Side-Chain Swaps in a Minibinder Against L-Threonylcarbamoyladenylate Synthase

The target was L-threonylcarbamoyladenylate synthase from a Marinimicrobia bacterium.

Target sequence: MNDIIKNWKATDSVSISCSILEEGGVIVYPTDTIYGFGCDATNEHAIKKINLIKRRQTPISVMAPSGTNIQNWLNVEKKHKNRILKKVFSSDTYIVPIKNNIVSKLILGDDRSLGIRKPNHQFCTQLSAIYPNPITTTSVNRTGEPSLKDPKLIYQKFKGEIDLIIEDGTLNNKGSKIYKYDRGKFICLRS

Starting binder: DEDEKKYKNYKKNKRKMFETFKKAKKEFEEDPDAKPGETISVLLELKDGDGKVLAVVEVVMVKKN

Folding the sequences together gives this model.
Amino acid sequence: MNDIIKNWKATDSVSISCSILEEGGVIVYPTDTIYGFGCDATNEHAIKKINLIKRRQTPISVMAPSGTNIQNWLNVEKKHKNRILKKVFSSDTYIVPIKNNIVSKLILGDDRSLGIRKPNHQFCTQLSAIYPNPITTTSVNRTGEPSLKDPKLIYQKFKGEIDLIIEDGTLNNKGSKIYKYDRGKFICLRS
Amino acid sequence: DEDEKKYKNYKKNKRKMFETFKKAKKEFEEDPDAKPGETISVLLELKDGDGKVLAVVEVVMVKKN
């Protein structure tokens, strides 16, 4: 029945997630706040699946990668890069201008900015250390509905539309804060 | 420039690491002697753009039915 649900501590949770992402699949996975939809952020077919699931075509954030800083992603003045890097690795979401060819244009804002977040969850750390491309993160819901917190409810709602649920029980926290970079300053969009 | 070169090397190294994982996974899936529930571990080197090993990451796979 729940053959696509796997606990995040299961011994093969990361390896299975990597395989599904590489094939263009969609996973649900835990963060330190809420569950997120994940796909390979360079795979436009997979991104379109998430857009269909959410019933809206909106900008989508990604997890910050493990093992490198994102200095090369940033399309901002050099004097601001260090401060942006520190912010991005602080768990909240930061929308920043980026260079071409980092992720699909389908997930960028109109000003070619990208939301970036480092979730404070060991599954996210392990997955992003192994998987070679950026991975999306966006709330598990249809657009306009509350995000789902319980993996059993996520399964019942989305079981025909997603390939895997990595679960860490019920996640009851608020979604991350969202800040946007604007000419040297960060503007809070969601606290 | 130097930052672009380091990032390209990082991406190349991470792709090589991921190909090592995929090769090990394929070999394990195709192993006629591996039984359902059996596991293997693959040790992967996470490298930066200079080739420095930042961490060794263990990835575990389980043989399916």

All structures and changes in binding described here were computed, not measured.

The first trial, p.Glu4Asp/p.Lys11Met, was predicted to stabilize the complex. In the binder's helix, Glu4 had grazed target Asn72, and the shorter Asp grazed both Asn72 and Lys99. Lys11 had lacked a steady partner, whereas Met brushed target Pro132. Such faint contacts explained little of the gain. Both swaps were kept in the parent, the best design so far.

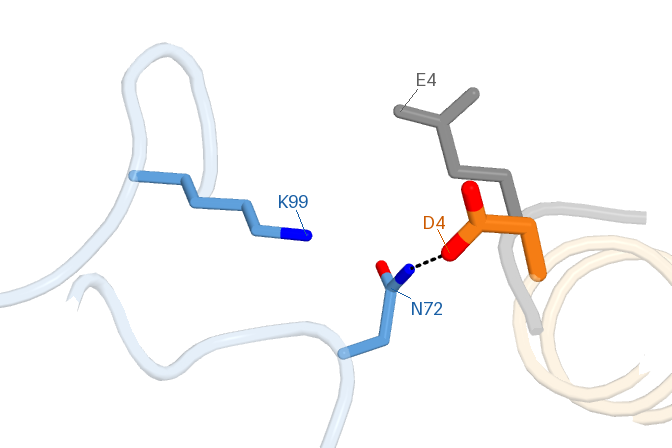
p.Glu4Asp beside target Asn72 and Lys99, with the old side chain gray, the new one orange and target residues blue. Dashes in these pictures mark polar contacts in a single prediction; some don't hold up in repeat predictions, and the text doesn't count them.

Once p.Arg15Ile/p.Glu58Lys was in the sequence, predicted affinity was higher. Position 15 in the helix only brushed target Pro132 before and after, and position 58 in the second strand never made steady contact. The contacts did not account for the improvement, but both swaps were carried forward.

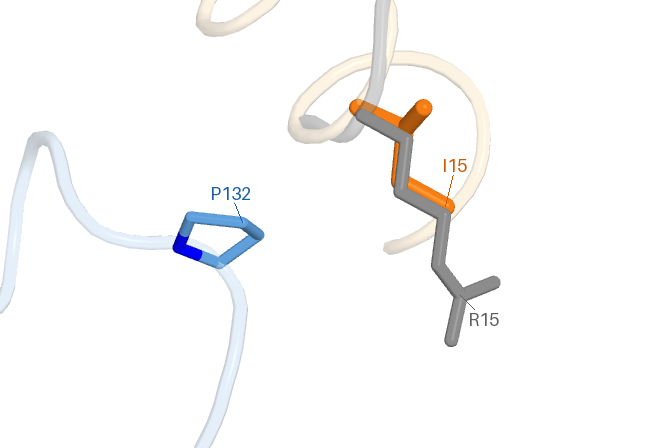
p.Arg15Ile beside target Pro132.

The predicted outcome of p.Met17Tyr/p.Lys22Tyr for engagement of the target was a large loss. In the parent's helix, Met17 lay against target Ile130, and Lys22 formed a salt bridge with target Glu22. The variant could not be placed reliably. Tyrosine might have been too bulky at 17 and lacked the positive charge at 22. The parent was retained.

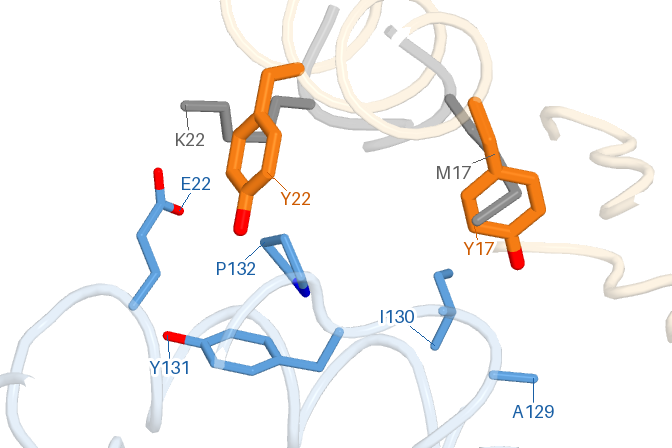
p.Met17Tyr/p.Lys22Tyr with target Glu22, Ala129, Ile130, Tyr131 and Pro132.

With p.Tyr7Phe/p.Val57Phe, the modelled association seemed to hold, and the parent stayed. Without its hydroxyl, helix residue 7 lost a hydrogen bond to target Trp73 and packed only against Asn72. In the second strand, Phe57 extended valine's contact with target Ile130 to Gln126 and Ala129, although binder Val59 lost touch with Ile130. Gains and losses may have cancelled.

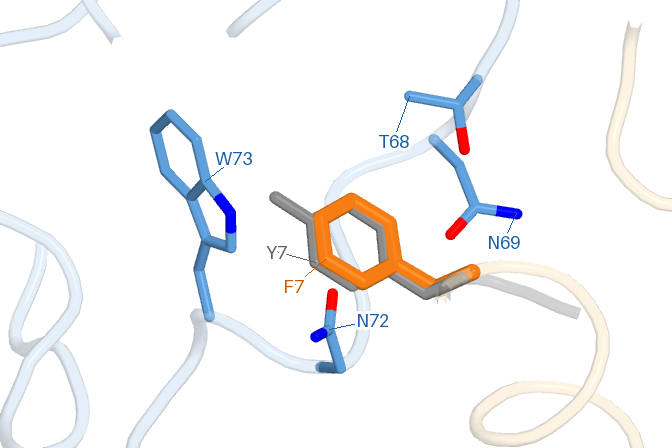
p.Tyr7Phe with target Thr68, Asn69, Asn72 and Trp73.

Checked in silico, p.Tyr10Asn/p.Met11Arg looked like a downgrade and was dropped. The parent's Tyr10 hydrogen-bonded to the backbone of target Ser66 and rested on Gly67 and Thr68, while Asn merely skimmed that loop. Binder Tyr7 and Leu54 also lost their contacts with the loop. Arg11 gained hydrogen bonds to target Asn133 and the Pro132 backbone, but these apparently did not compensate.

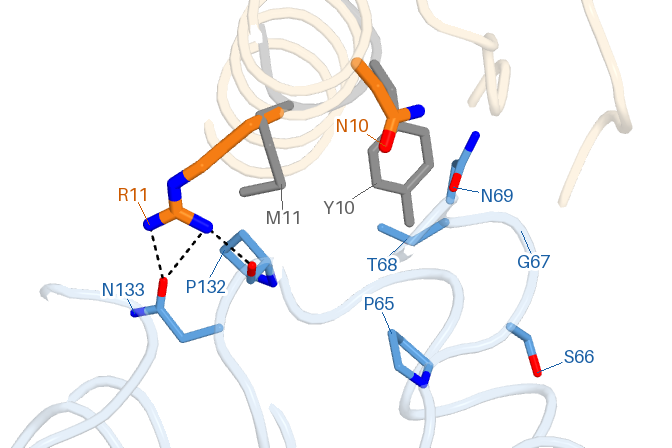
p.Tyr10Asn/p.Met11Arg with target Pro65 through Asn69, Pro132 and Asn133.

The pair p.Met17Leu/p.Phe18Leu was predicted to destabilize the complex severely. Next to Met17 in the parent's helix, Phe18 spanned target Cys18, Glu22, Ile130, Tyr131 and Pro132. The variant had no dependable binding pose and was rejected. Both replacements were hydrophobic, which suggested that side-chain shape also mattered here.

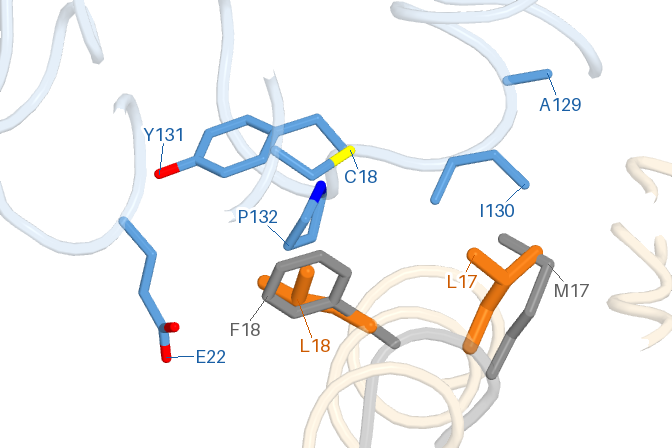
p.Met17Leu/p.Phe18Leu laid onto the parent's pose, with target Cys18, Glu22 and Ala129 through Pro132.

Once p.Leu46Gln/p.Val57Phe was introduced, predicted affinity rose. In the first strand, Leu46 had only grazed the target, whereas the Gln amide hydrogen-bonded to the backbone of target Ser66. Phe57 again covered target Gln126, Ala129 and Ile130 at the expense of binder Val59's contact with Ile130, and binder Asp4 gained a hydrogen bond to target Asn72. Broader packing and new hydrogen bonds plausibly worked together, although neither swap was tested alone. Both joined the parent.

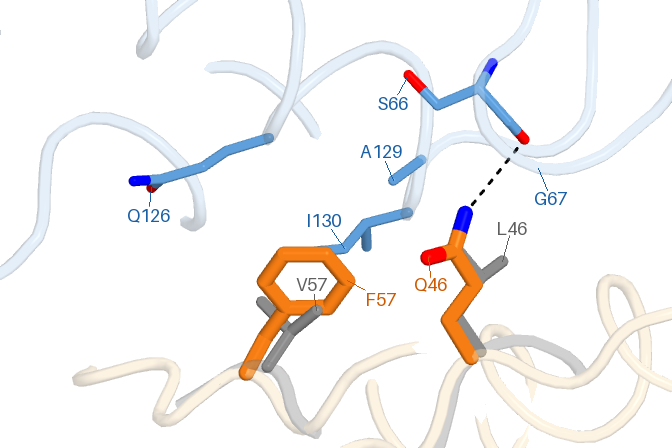
p.Leu46Gln/p.Val57Phe with target Ser66, Gly67, Gln126, Ala129 and Ile130.

For p.Tyr10Asp/p.Lys25Glu, the computed result was a large loss of engagement, and the parent stood. Tyr10 had lain on the target's Ser66 loop, and Lys25, farther along the helix, on target Ser19. No credible pose emerged for the variant. The new negative charges might have been repelled, one by the loop's backbone carbonyls and the other by target glutamates near Ser19.

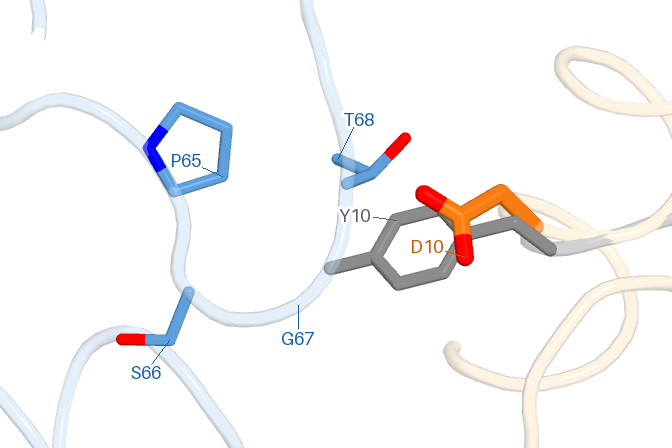
p.Tyr10Asp laid onto the parent's pose, with target Pro65 through Thr68.

With p.Phe18Gln/p.Leu54Gln, the modelled association deteriorated sharply, and both swaps were discarded. Of the broad target patch beneath Phe18, Gln reached only Pro132. In the second strand, Gln54 gave up leucine's contact with target Gly67. Binder Asp3 and Asp4 lost their hydrogen bonds too. Polar amides were probably poor substitutes for nonpolar packing.

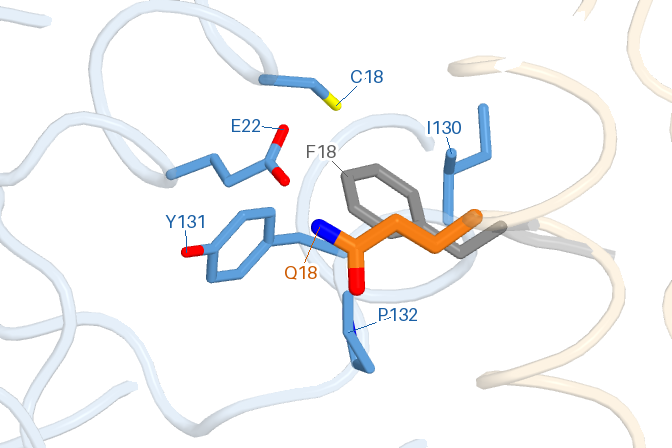
p.Phe18Gln with target Cys18, Glu22, Ile130, Tyr131 and Pro132.

In silico, p.Phe18Ile/p.Val60Gln looked like a major downgrade and was set aside. The parent's Val60, in the second strand, packed against target Thr11 and made a backbone hydrogen bond to Ser15. The variant's position on the target was uncertain. Isoleucine may have covered too little of the patch under Phe18, though a disturbed strand could also have contributed.

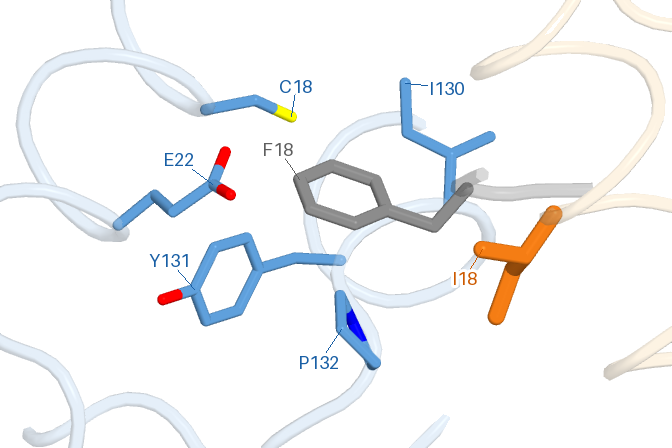
p.Phe18Ile with target Cys18, Glu22, Ile130, Tyr131 and Pro132.

The swaps p.Phe18Leu/p.Phe57Ala were predicted to destabilize the complex greatly and were not kept. Leu18 held on to target Tyr131 and Pro132 but no longer reached Cys18, Glu22 or Ile130. Ala57 retained target Ile130 while losing Gln126 and Ala129. Removing both rings probably left this surface underpacked.

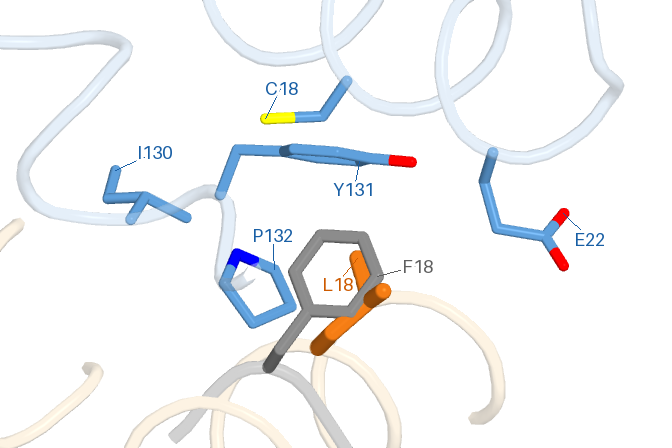
p.Phe18Leu with target Cys18, Glu22, Ile130, Tyr131 and Pro132.

Once p.Lys14Met/p.Leu54Ala was in place, expected affinity was far lower, so the parent remained. From the helix, Lys14 had hydrogen-bonded to the backbones of target Ser128 and Tyr131 and packed against Ala129 and Pro132. The variant yielded no trustworthy pose. Methionine could not donate those bonds to the carbonyls near the end of a target helix, and Ala54 was perhaps too short to reach target Gly67.

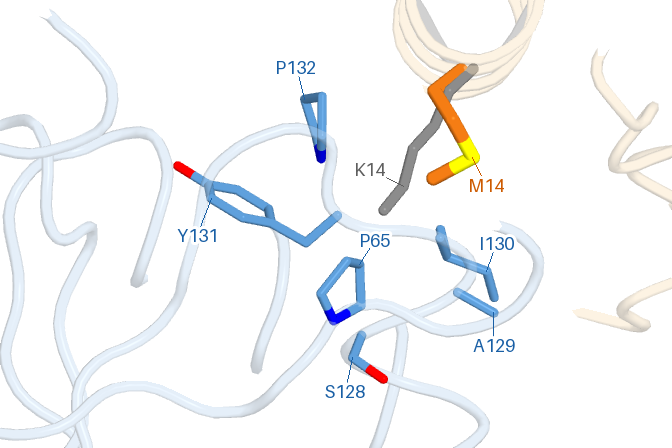
p.Lys14Met laid onto the parent's pose, with target Pro65 and Ser128 through Pro132.

The predicted outcome of p.Asp3Glu/p.Tyr10Met was essentially no change, and the parent was kept. Early in the helix, Glu3 preserved aspartate's hydrogen bond to target Gln71. Met10 gave up the bond to target Ser66 and packed against Thr68 and Asn69. Binder Leu54 left target Gly67, but new contacts from binder Tyr7 to target Trp73 and binder Lys14 to target Thr68 may have offset the losses.

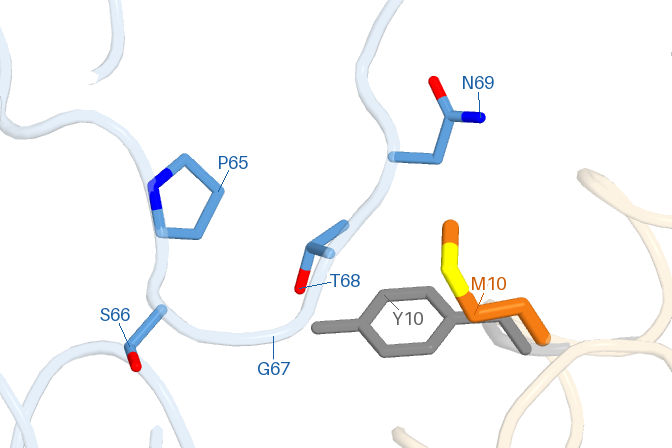
p.Tyr10Met with target Pro65 through Asn69.

With p.Asp4Thr/p.Tyr10Ser, the computed association appeared to hold, leaving the parent in place. Thr4 hydrogen-bonded to target Asn72 as Asp had. Ser10 made no steady contact, while binder Tyr7 gained packing against target Trp73. The ring at 10 therefore seemed dispensable, and its removal alone was an unlikely explanation for the earlier losses with Asn and Asp.

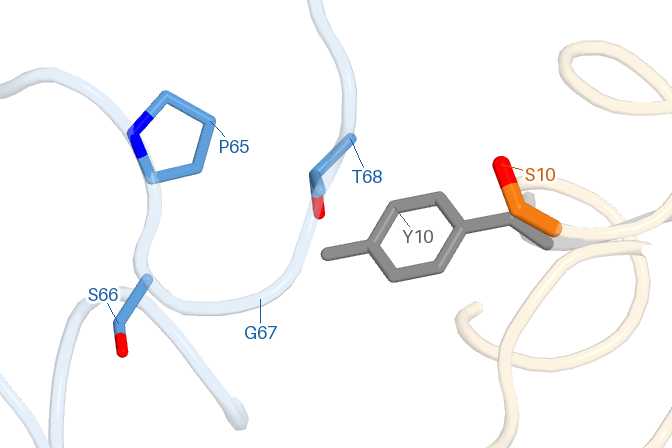
p.Tyr10Ser with target Pro65 through Thr68.

Assessed by computation, p.Lys14Arg/p.Leu44Ala looked like a steep downgrade and was rejected. Arg14 kept lysine's backbone hydrogen bonds and added one to target Ala129. In the first strand, however, Ala44 lost leucine's contact with target Ile130, although binder Val59 regained its own. Binder Asp3 and Asp4 also lost their hydrogen bonds. The smaller residue may have left a gap, or the larger one may have shifted the helix.

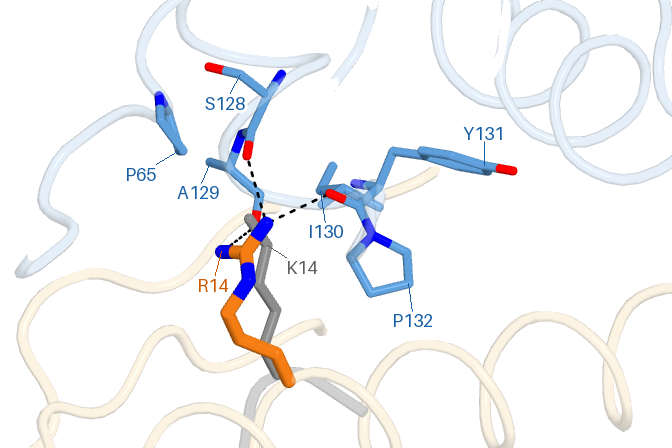
p.Lys14Arg with target Pro65 and Ser128 through Pro132.

The combination p.Asp3Ser/p.Lys22His was predicted to destabilize the complex strongly, and it was discarded. No reliable pose was found. Serine might have fallen short of target Gln71, which Asp3 had bonded to, and a largely neutral histidine would have poorly replaced the salt bridge from Lys22 to target Glu22.

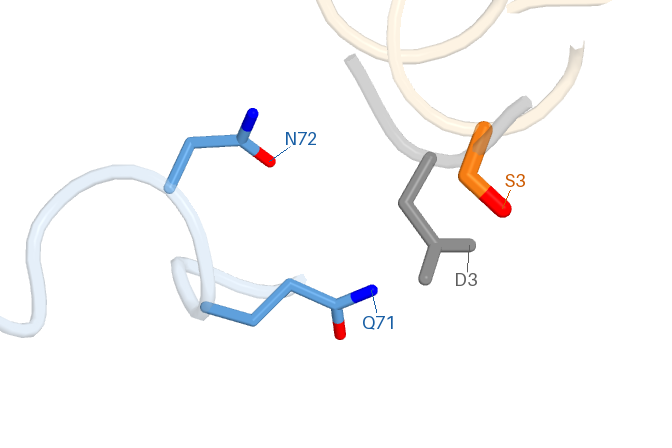
p.Asp3Ser laid onto the parent's pose, with target Gln71 and Asn72.

Once p.Tyr7Gln/p.Phe18Leu was in the sequence, predicted affinity was much lower, and the parent again stood. The swaps removed the ring that met target Asn72 and Trp73 and the ring that spanned the patch around target Ile130. The variant could not be positioned with confidence, plausibly because the helix had lost support at both sites.

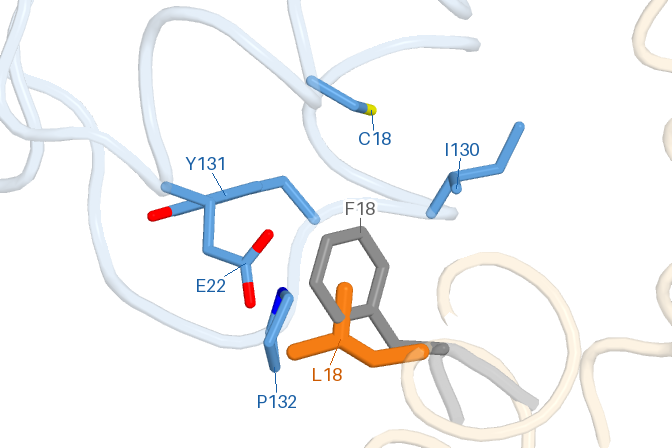
p.Phe18Leu laid onto the parent's pose, with target Cys18, Glu22, Ile130, Tyr131 and Pro132.

The best design overall carried p.Glu4Asp/p.Lys11Met/p.Arg15Ile/p.Leu46Gln/p.Val57Phe/p.Glu58Lys. It was predicted to bind far better than the starting binder, with a confidently modelled interface.

Final binder: DEDDKKYKNYMKNKIKMFETFKKAKKEFEEDPDAKPGETISVLLEQKDGDGKVLAVFKVVMVKKN

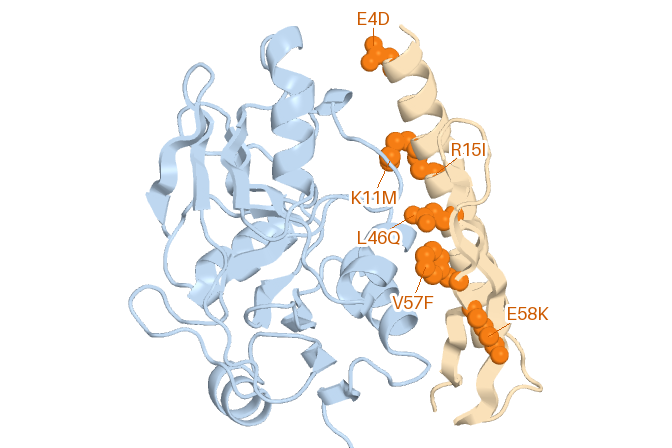
The final complex, with the target pale blue, the binder pale orange and side chains that differ from the start as orange spheres.

The predictions favored nonpolar cover around target Ile130, supplied by binder Met17, Phe18, Leu44 and Phe57. Every variant lacking Phe18 fared far worse, although each also carried a second swap. Around this patch, the favored design set binder Lys14 against the backbone of target Ser128 and Tyr131, Lys22 against target Glu22, and Gln46 against the backbone of target Ser66. Binder Tyr7 bonded to target Trp73 and Leu54 rested on target Gly67, while Phe21, Val59, Val60 and Val62 lined the target stretch from Thr11 to Cys18.

The edges appeared more forgiving, accepting Glu at binder position 3, Thr at 4, and Met or Ser at 10. With the caution that all swaps came in pairs, the predictions argued against replacing Met17 or Phe18, trimming Leu44, Leu54 or Phe57, removing the positive charge at 14 or 22, and placing acids at 10 and 25.